# Reading the interface between a minibinder and a mobilization protein

The starting design was a helical minibinder of 86 residues, and the prediction could not seat it on its target with any confidence. That target was a mobilization protein from Gammaproteobacteria, possibly a single domain of it.

Target sequence: MEKNKTTQIQFRVSEQEKAEIREKAKSLNLKLSEYILSLHKRKTLPIPPSNIERQQLQQVAHIGNTLNQLLAIVQSGKVPDSEEMQLVIKAISLFIKLHELKR

Starting binder: SKRERIREAVEERLEELRKSKNSKVALALIFVALEGLALFFAEGGDPELYRFFKRYAEFAEKGAEKDPELKRIFERKKEEFERAVE

Predicted complex (target, then binder):
């Protein structure tokens, strides 16, 4: 039951953005509002094409951030708690698992 | 293969780590795992990942020098790892 459209959405775009959006809607034989609503109804955010190197770099960065936190505690003369160690264990375990799947 | 033995030895240390109730033993196992991962990527010919894990392994060793008990445990776990790889 979507027959009662009684409100509107307003937002600002550049002249170039307006022209591009209108051209795409026209090429699909859609009204402007139909085009915008169709993008919303897909519910899918654009996921950039991932490659193995990008995924590996993301995991390496995650491990590095976790290790930096852990080692800062150790270098201050303290002992990390079990939660902090579990984060490191999870990061390393996930990295190993993803690396095996790549091969 | 040697690389497979290294990977298996690292995973064994991580399993021991999950069971550890002593914080210094757990830290030592994390430090050995970092050295093991550096060795794994050195054997695999991945210089960027080797340098990454080697750097953290070096920082971990320096941190262990500050705590004699942690250093002793770390040396013991490192010997166990080396034997597991042989």
């Amino acid at each position: 039951m979507e027959k009662n459209k009684t409100t509107q959405i307003q937002f600002r775009v550049s002249e170039q953005e307006k022209a591009e959006i209108r051209e795409k809607a026209k090429s699909l034989n859609l009204k402007l509002s139909e085009y915008i609503l169709s993008l919303h109804k897909r519910k899918t955010l654009p996921i950039p094409p991932s490659n193995i190197e990008r995924q590996q770099l993301q995991q390496v960065a995650h491990i590095g951030n976790t290790l930096n936190q852990l080692l800062a505690i150790v270098q201050s003369g303290k002992v990390p708690d079990s939660e902090e160690m579990q984060l490191v264990i999870k990061a390393i375990s996930l990295f190993i698992k993803l690396h095996e799947l790549k091969r | 293969s040697k690389r497979e033995r290294i990977r298996e030895a690292v995973e064994e240390r991580l399993e021991e780590l999950r069971k550890s109730k002593n914080s210094k033993v757990a830290l030592a196992l994390i430090f050995v795992a970092l050295e093991g991962l550096a060795l794994f990527f050195a054997e695999g010919g991945d210089p960027e990942l080797y340098r990454f894990f080697k750097r953290y392994a070096e920082f971990a060793e320096k941190g262990a020098e500050k705590d004699p008990e942690l250093k002793r445990i770390f040396e013991r776990k490192k010997e166990e790892f080396e034997r597991a790889v042989e």

All structures and outcomes here were computed, and none was checked by experiment. Each mutant was made from the best design so far, the current lead, and compared with it.

## The ends of helix 2 and the start of helix 3

The first mutant, Ser23Pro + Gly44Glu, changed both ends of binder helix 2. Without a reliable pose, neither original residue had contacts to assign. With the pair swapped in, the design ended up a far stronger predicted binder and became the current lead. Pro23 rested against target Val79, and Glu44 formed a hydrogen bond with target His99. Proline often suits the start of a helix and glutamate favors helix more than glycine does, so a steadier fold may have helped too, but the two edits could not be separated.

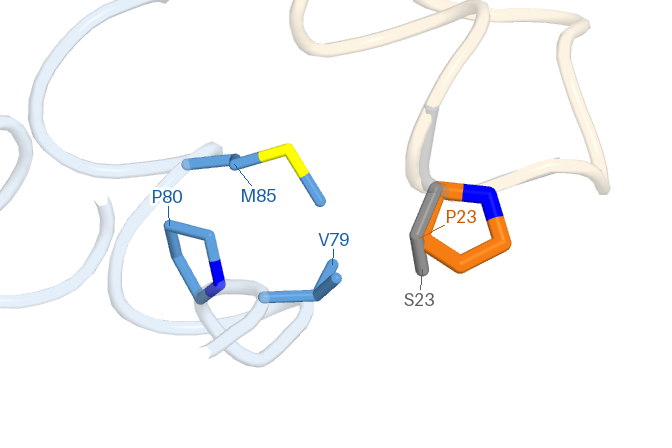
Ser23Pro beside target Val79, Pro80 and Met85, with the old side chain in gray, the new one in orange and target residues in blue. Dashes in these pictures mark polar contacts in a single prediction; only those that persist from model to model count as bonds in the text.

Val32Gly + Phe52Glu replaced a helix 2 valine that had no consistent target contact and a helix 3 ring that lay on target Val60, Ile63 and Gly64. Relative to the current lead, predicted binding deteriorated sharply, and the binder could no longer be placed reliably. A carboxylate would be costly to bury on that nonpolar patch, and glycine could have loosened helix 2, so either edit might have been responsible.

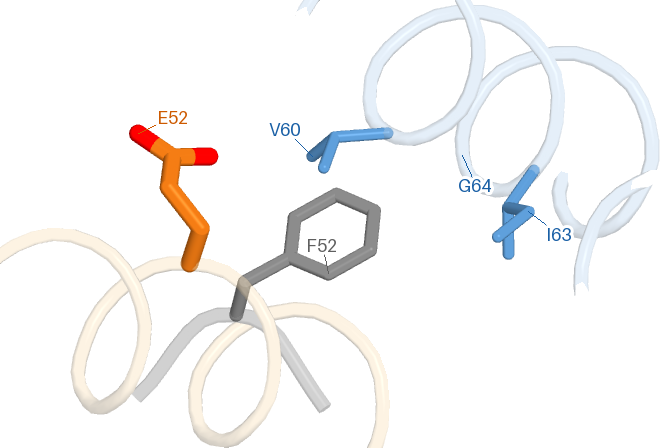
Phe52Glu with target Val60, Ile63 and Gly64.

Phe53Tyr added a hydroxyl to the neighboring ring, which touched target Ile63 and Phe95. When assessed, the mutant underperformed the current lead in the prediction. Tyrosine kept Phe95 but lost Ile63, perhaps because the ring shifted to accommodate a polar group in hydrophobic surroundings.

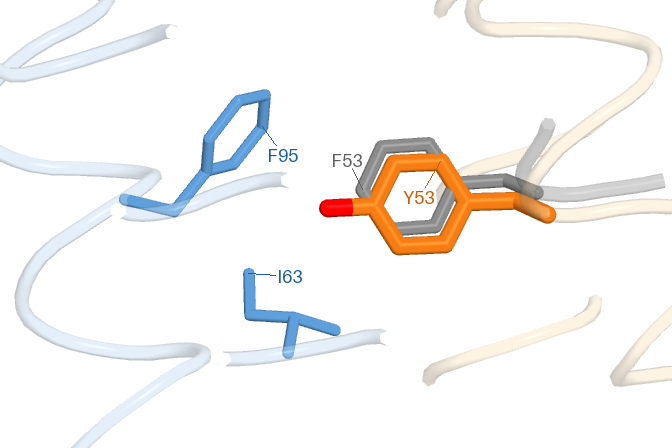
Phe53Tyr with target Ile63 and Phe95.

## Along the target helix from Gln86 to Ile96

Val10Ile enlarged a helix 1 residue that only grazed target Ile96. With isoleucine swapped in, the design was predicted to bind much like the current lead, and the edit was not kept. The contact stayed marginal, while binder Ile30 lost its packing against target Val88. An extra methyl group apparently offered little here.

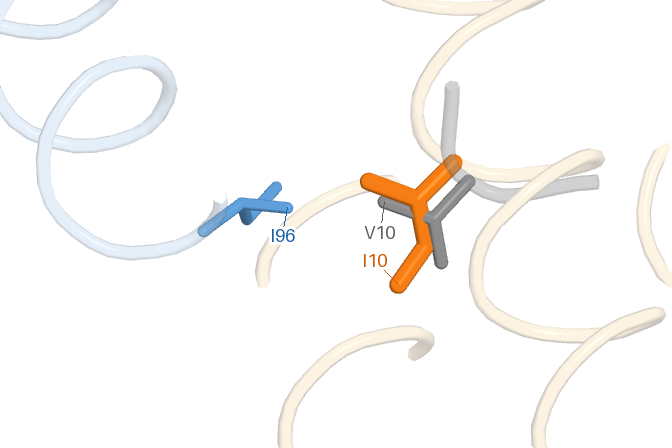
Val10Ile near target Ile96.

Leu37Phe put a ring on helix 2 where leucine had rested against target Ile96. Modelled binding deteriorated relative to the current lead. The phenylalanine reached both Ile92 and Ile96 of the target, but binder Phe52 came away from target Ile63. The added bulk may have gained a local contact at the expense of how helix 3 sat.

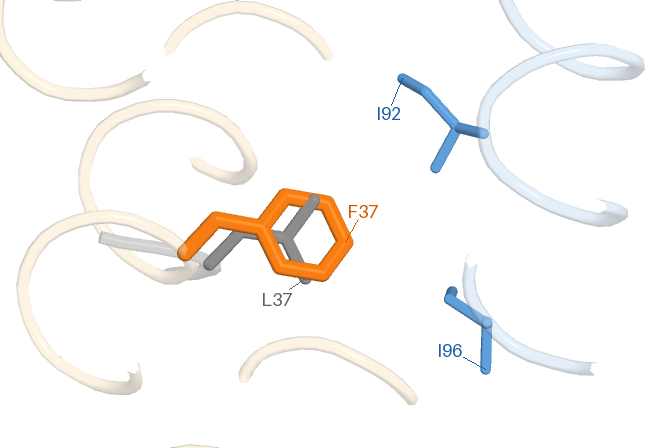
Leu37Phe with target Ile92 and Ile96.

Arg18His changed a helix 1 residue that was hydrogen-bonded to target Ser93. In the computed comparison, this mutant performed about like the current lead, which stayed in place. Histidine lost the bond and merely brushed target Gln86, suggesting that the bond had been worth little, as is common for polar contacts that compete with water.

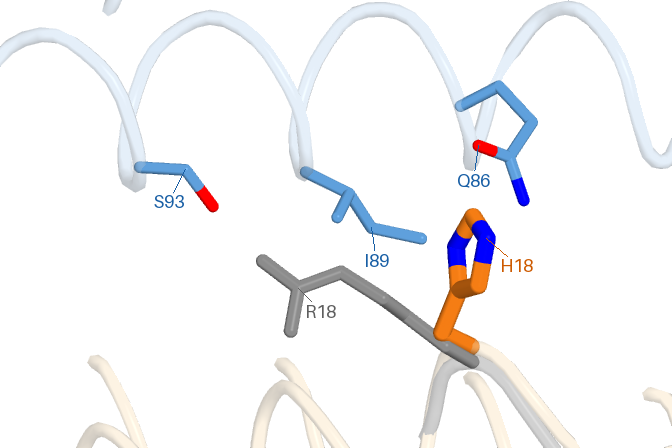
Arg18His with target Gln86, Ile89 and Ser93.

## From target Val60 to the Pro80 loop

Leu27Val + Glu44Ser shortened two helix 2 side chains. Leu27 had nestled against target Leu70, Val74 and Pro80, while Glu44 held its hydrogen bond to target His99. Swapping in the pair left a far weaker predicted binder. Val27 touched target Pro80 and Met85 but no longer Leu70 or Val74, and Ser44 had no persistent partner. Both positions plausibly needed the longer reach, though their shares of the loss were unresolved.

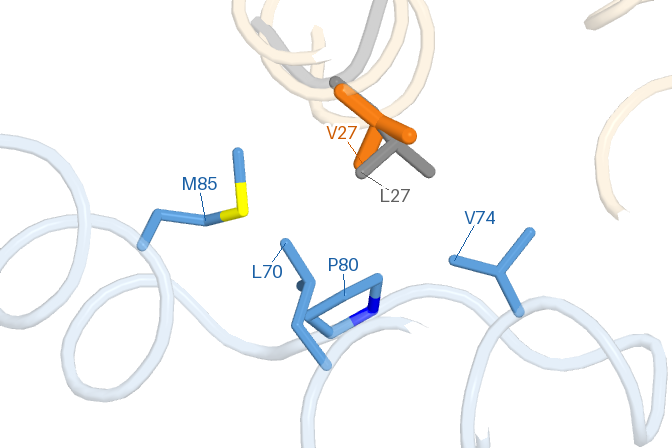
Leu27Val with target Leu70, Val74, Pro80 and Met85.

Gly63Ala added a methyl group on binder helix 3, where glycine had made only glancing contact with target Val74 and Gln75. Predicted binding improved, and this mutant became the current lead. Ala63 packed against Val74, although binder Lys24 lost its contact with target Val79. The methyl probably filled a small gap, and alanine may also have steadied the helix.

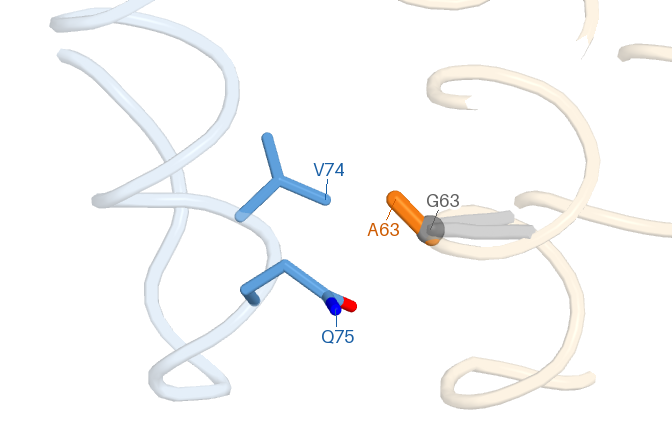
Gly63Ala with target Val74 and Gln75.

Phe52Leu exchanged the ring lying over target Val60, Ile63 and Gly64 for a smaller, branched hydrophobic group. On assessment, the mutant fell far below the current lead in predicted binding, and no trustworthy pose remained. Glycine leaves a shallow spot on a helix surface, and a broad, flat ring may have covered target Gly64 in a way leucine could not. Hydrophobicity alone seemed insufficient.

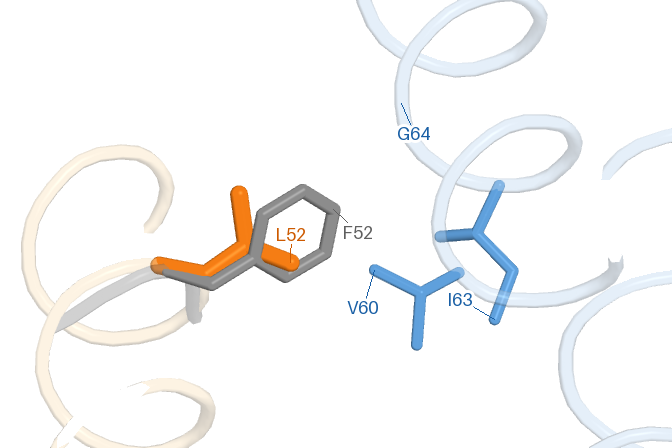
Phe52Leu with target Val60, Ile63 and Gly64.

Ala63Trp replaced the newly adopted alanine, which sat against target Val74. With tryptophan swapped in, the design ended up a weaker predicted binder. The indole contacted target Val74 and Gln75, and binder Arg7 gained packing on target Ile96, but binder Phe31 lost target Leu71. Taken with glycine and alanine, this suggested room for a methyl group, with anything as large as an indole disturbing nearby packing.

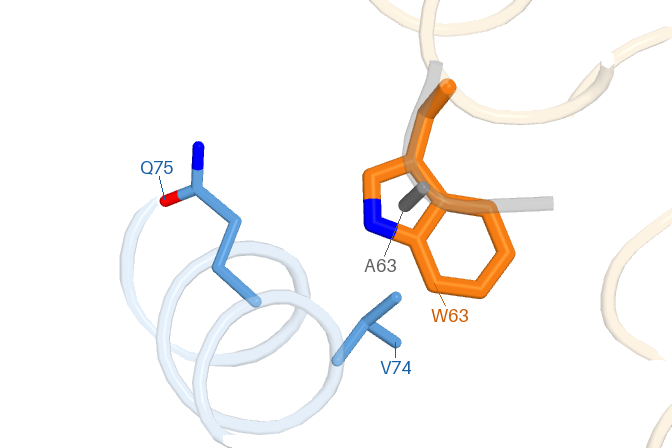
Ala63Trp with target Val74 and Gln75.

Ile30Thr + Leu70Met altered binder helices 2 and 4. Ile30 had packed among target Leu70, Met85 and Val88, while the binder's own Leu70 just skimmed target Val74. Against the current lead, computed binding deteriorated. Thr30 kept only faint contact with its three partners, and Met70 had no steady one. Binder Phe31 also lost target Leu71, and binder Ala63 lost target Val74. A smaller, polar residue in a hydrophobic cluster was a plausible cause, but the methionine could have contributed.

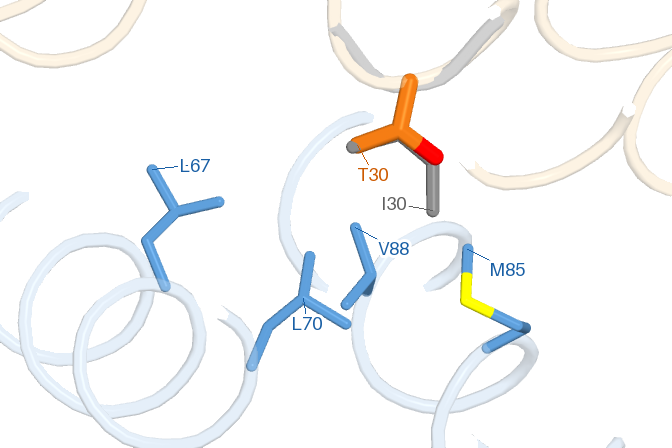
Ile30Thr with target Leu67, Leu70, Met85 and Val88.

## Helix 1 and the aromatic face of helix 3

Arg18Val put a short hydrophobic side chain in place of the arginine bonded to target Ser93. Once assessed, it performed much like the current lead in the prediction and was not carried forward. Valine lightly touched target Ile89. Elsewhere, binder Glu4 gained a salt bridge to target Arg103, while binder Ala26 and Leu49 lost target Met85 and Phe95, respectively. As with histidine, the Ser93 bond appeared dispensable.

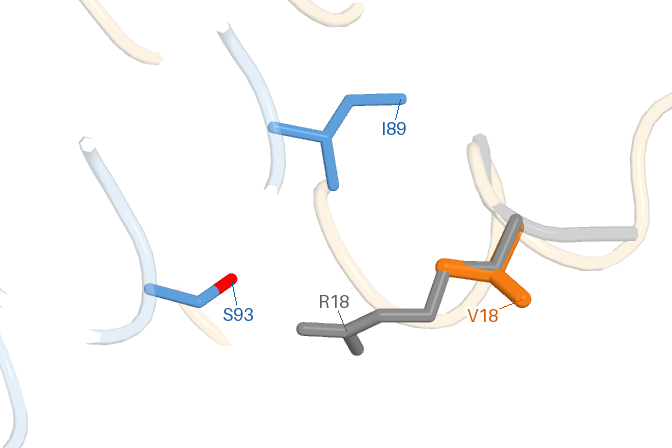
Arg18Val with target Ile89 and Ser93.

Phe53Tyr + Phe59Ala changed two helix 3 rings, the first lying against target Ile63 and Phe95 and the second against target Leu71 and Gln75. Swapping both in gave a weaker predicted binder. Tyr53 again kept only Phe95, and Ala59 scarcely reached Leu71. Binder Phe31 picked up target Val74, while binder Ala26 lost target Met85. Since Phe53Tyr had been unfavorable alone, the cost of removing the Phe59 ring remained uncertain.

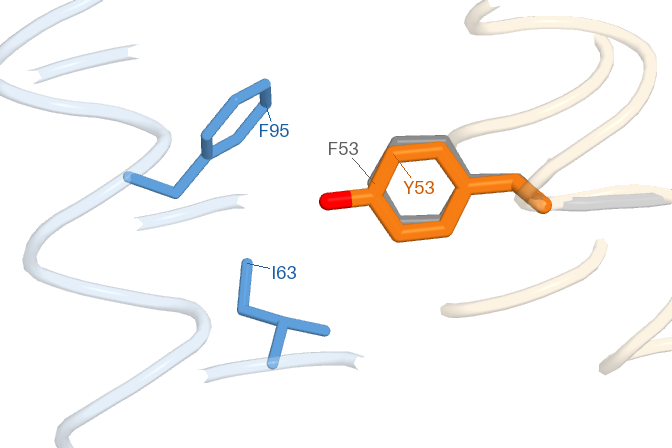
Phe53Tyr beside target Ile63 and Phe95.

Tyr56Leu replaced a helix 3 residue that packed on target Gly64, Leu67 and Asn68 and made hydrogen bonds to Asn68 and the Gly64 backbone. Predicted binding deteriorated greatly relative to the current lead, and the binder lost any dependable placement. Leucine offers neither a flat ring nor a hydroxyl, so lost packing, lost hydrogen bonds or both could have accounted for this.

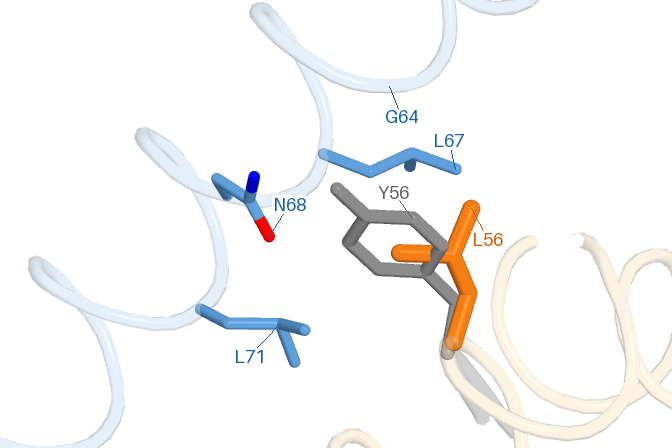
Tyr56Leu with target Gly64, Leu67, Asn68 and Leu71.

Leu17Ala trimmed a helix 1 side chain that lay against target Ile89. In the computed assessment, the mutant outperformed the current lead and replaced it. Alanine still packed on Ile89. Near the start of the helix, binder Arg3 gained a salt bridge to target Glu100 and packing against target Arg103, and binder Arg7 settled on target Ile96, although binder Ile30 lost target Val88. The smaller side chain may have let helix 1 lie closer along the target, which would explain new contacts several turns away.

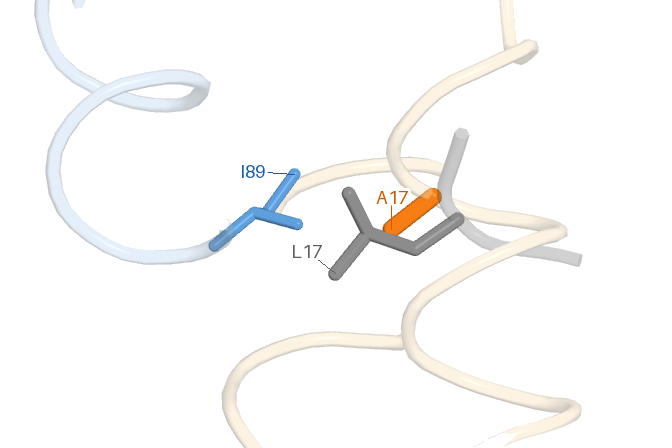
Leu17Ala with target Ile89.

## Around target Phe95, His99 and Glu100

Leu34Ser + Phe40Arg changed two helix 2 residues that had rested on target Leu67 and His99, respectively. With these swapped in, the design ended up a far weaker predicted binder. Ser34 made no lasting contact. Arg40 formed a salt bridge with target Glu100, but binder Arg3 lost both its own bridge to Glu100 and its packing on target Arg103. A close approach of like charges between binder Glu4 and target Glu100 also disappeared. The new salt bridge may simply have displaced an existing one while nonpolar packing was given up, though neither edit was tested alone.

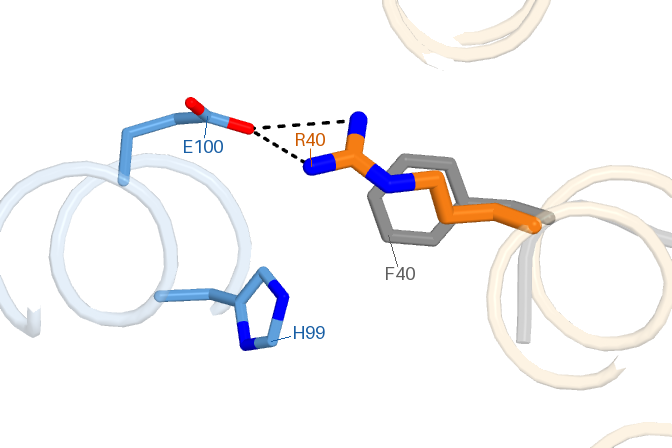
Phe40Arg with target His99 and Glu100.

Phe41Leu + Phe53Tyr altered two rings that shared target Phe95, with Phe41 also touching target His99 and Phe53 touching target Ile63. Relative to the current lead, modelled binding deteriorated steeply. Leu41 kept only Phe95, and this time Tyr53 held Ile63 and lost Phe95. Binder Val10, Leu14 and Leu37 gained packing on target Ile96, Ile89 and Phe95, respectively. Meanwhile binder Arg7 lost its salt bridge to target Glu100, and binder Glu11 and Ala17 left target Ile96 and Ile89. The drop exceeded that for Phe53Tyr alone, hinting that the Phe41 ring mattered, although that earlier mutant came from a different lead.

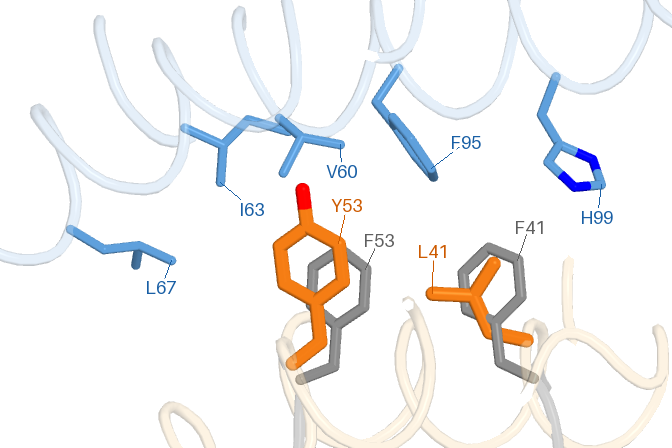
Phe41Leu + Phe53Tyr with target Val60, Ile63, Leu67, Phe95 and His99.

## The interface as a whole

The best design carried Leu17Ala + Ser23Pro + Gly44Glu + Gly63Ala. It had a confidently modelled interface and was predicted to bind far better than the start.

Final binder: SKRERIREAVEERLEEARKSKNPKVALALIFVALEGLALFFAEEGDPELYRFFKRYAEFAEKAAEKDPELKRIFERKKEEFERAVE

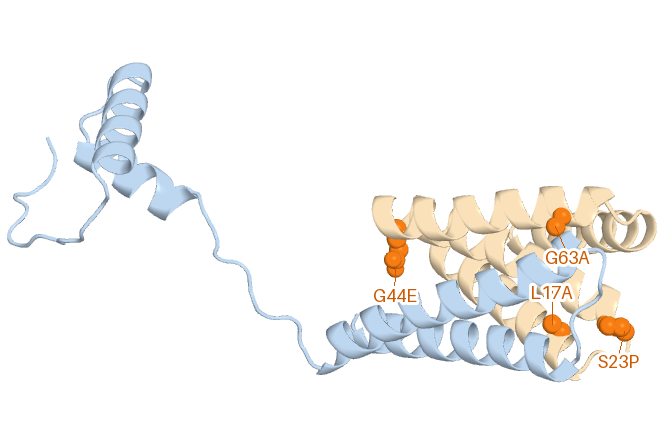
The final complex, with the target in pale blue, the binder in pale orange and the side chains that differ from the start as orange spheres.

The predictions favored a binder that covered the largely hydrophobic faces of two target helices with closely fitting side chains. The clearest requirements lay on binder helix 3: Phe52 over target Val60, Ile63 and Gly64, Tyr56 packing and hydrogen bonding at target Gly64 and Asn68, and Phe53 spanning target Ile63 and Phe95, which tyrosine never managed. On helix 2, they favored nonpolar Leu27, Ile30 and Leu34, aromatic Phe40 and Phe41, Pro23 by the target loop, and Glu44 reaching target His99 and Arg103, though the evidence for all of these came from paired edits.

Alanine was preferred at binder positions 17 and 63, facing target Ile89 and Val74, while positions 10 and 18 tolerated the substitutions tried. The predictions argued against leucine in place of the rings at binder positions 52 and 56, a hydroxyl at 53, and bulky aromatics at 37 and 63, even where the larger side chain touched more of the target.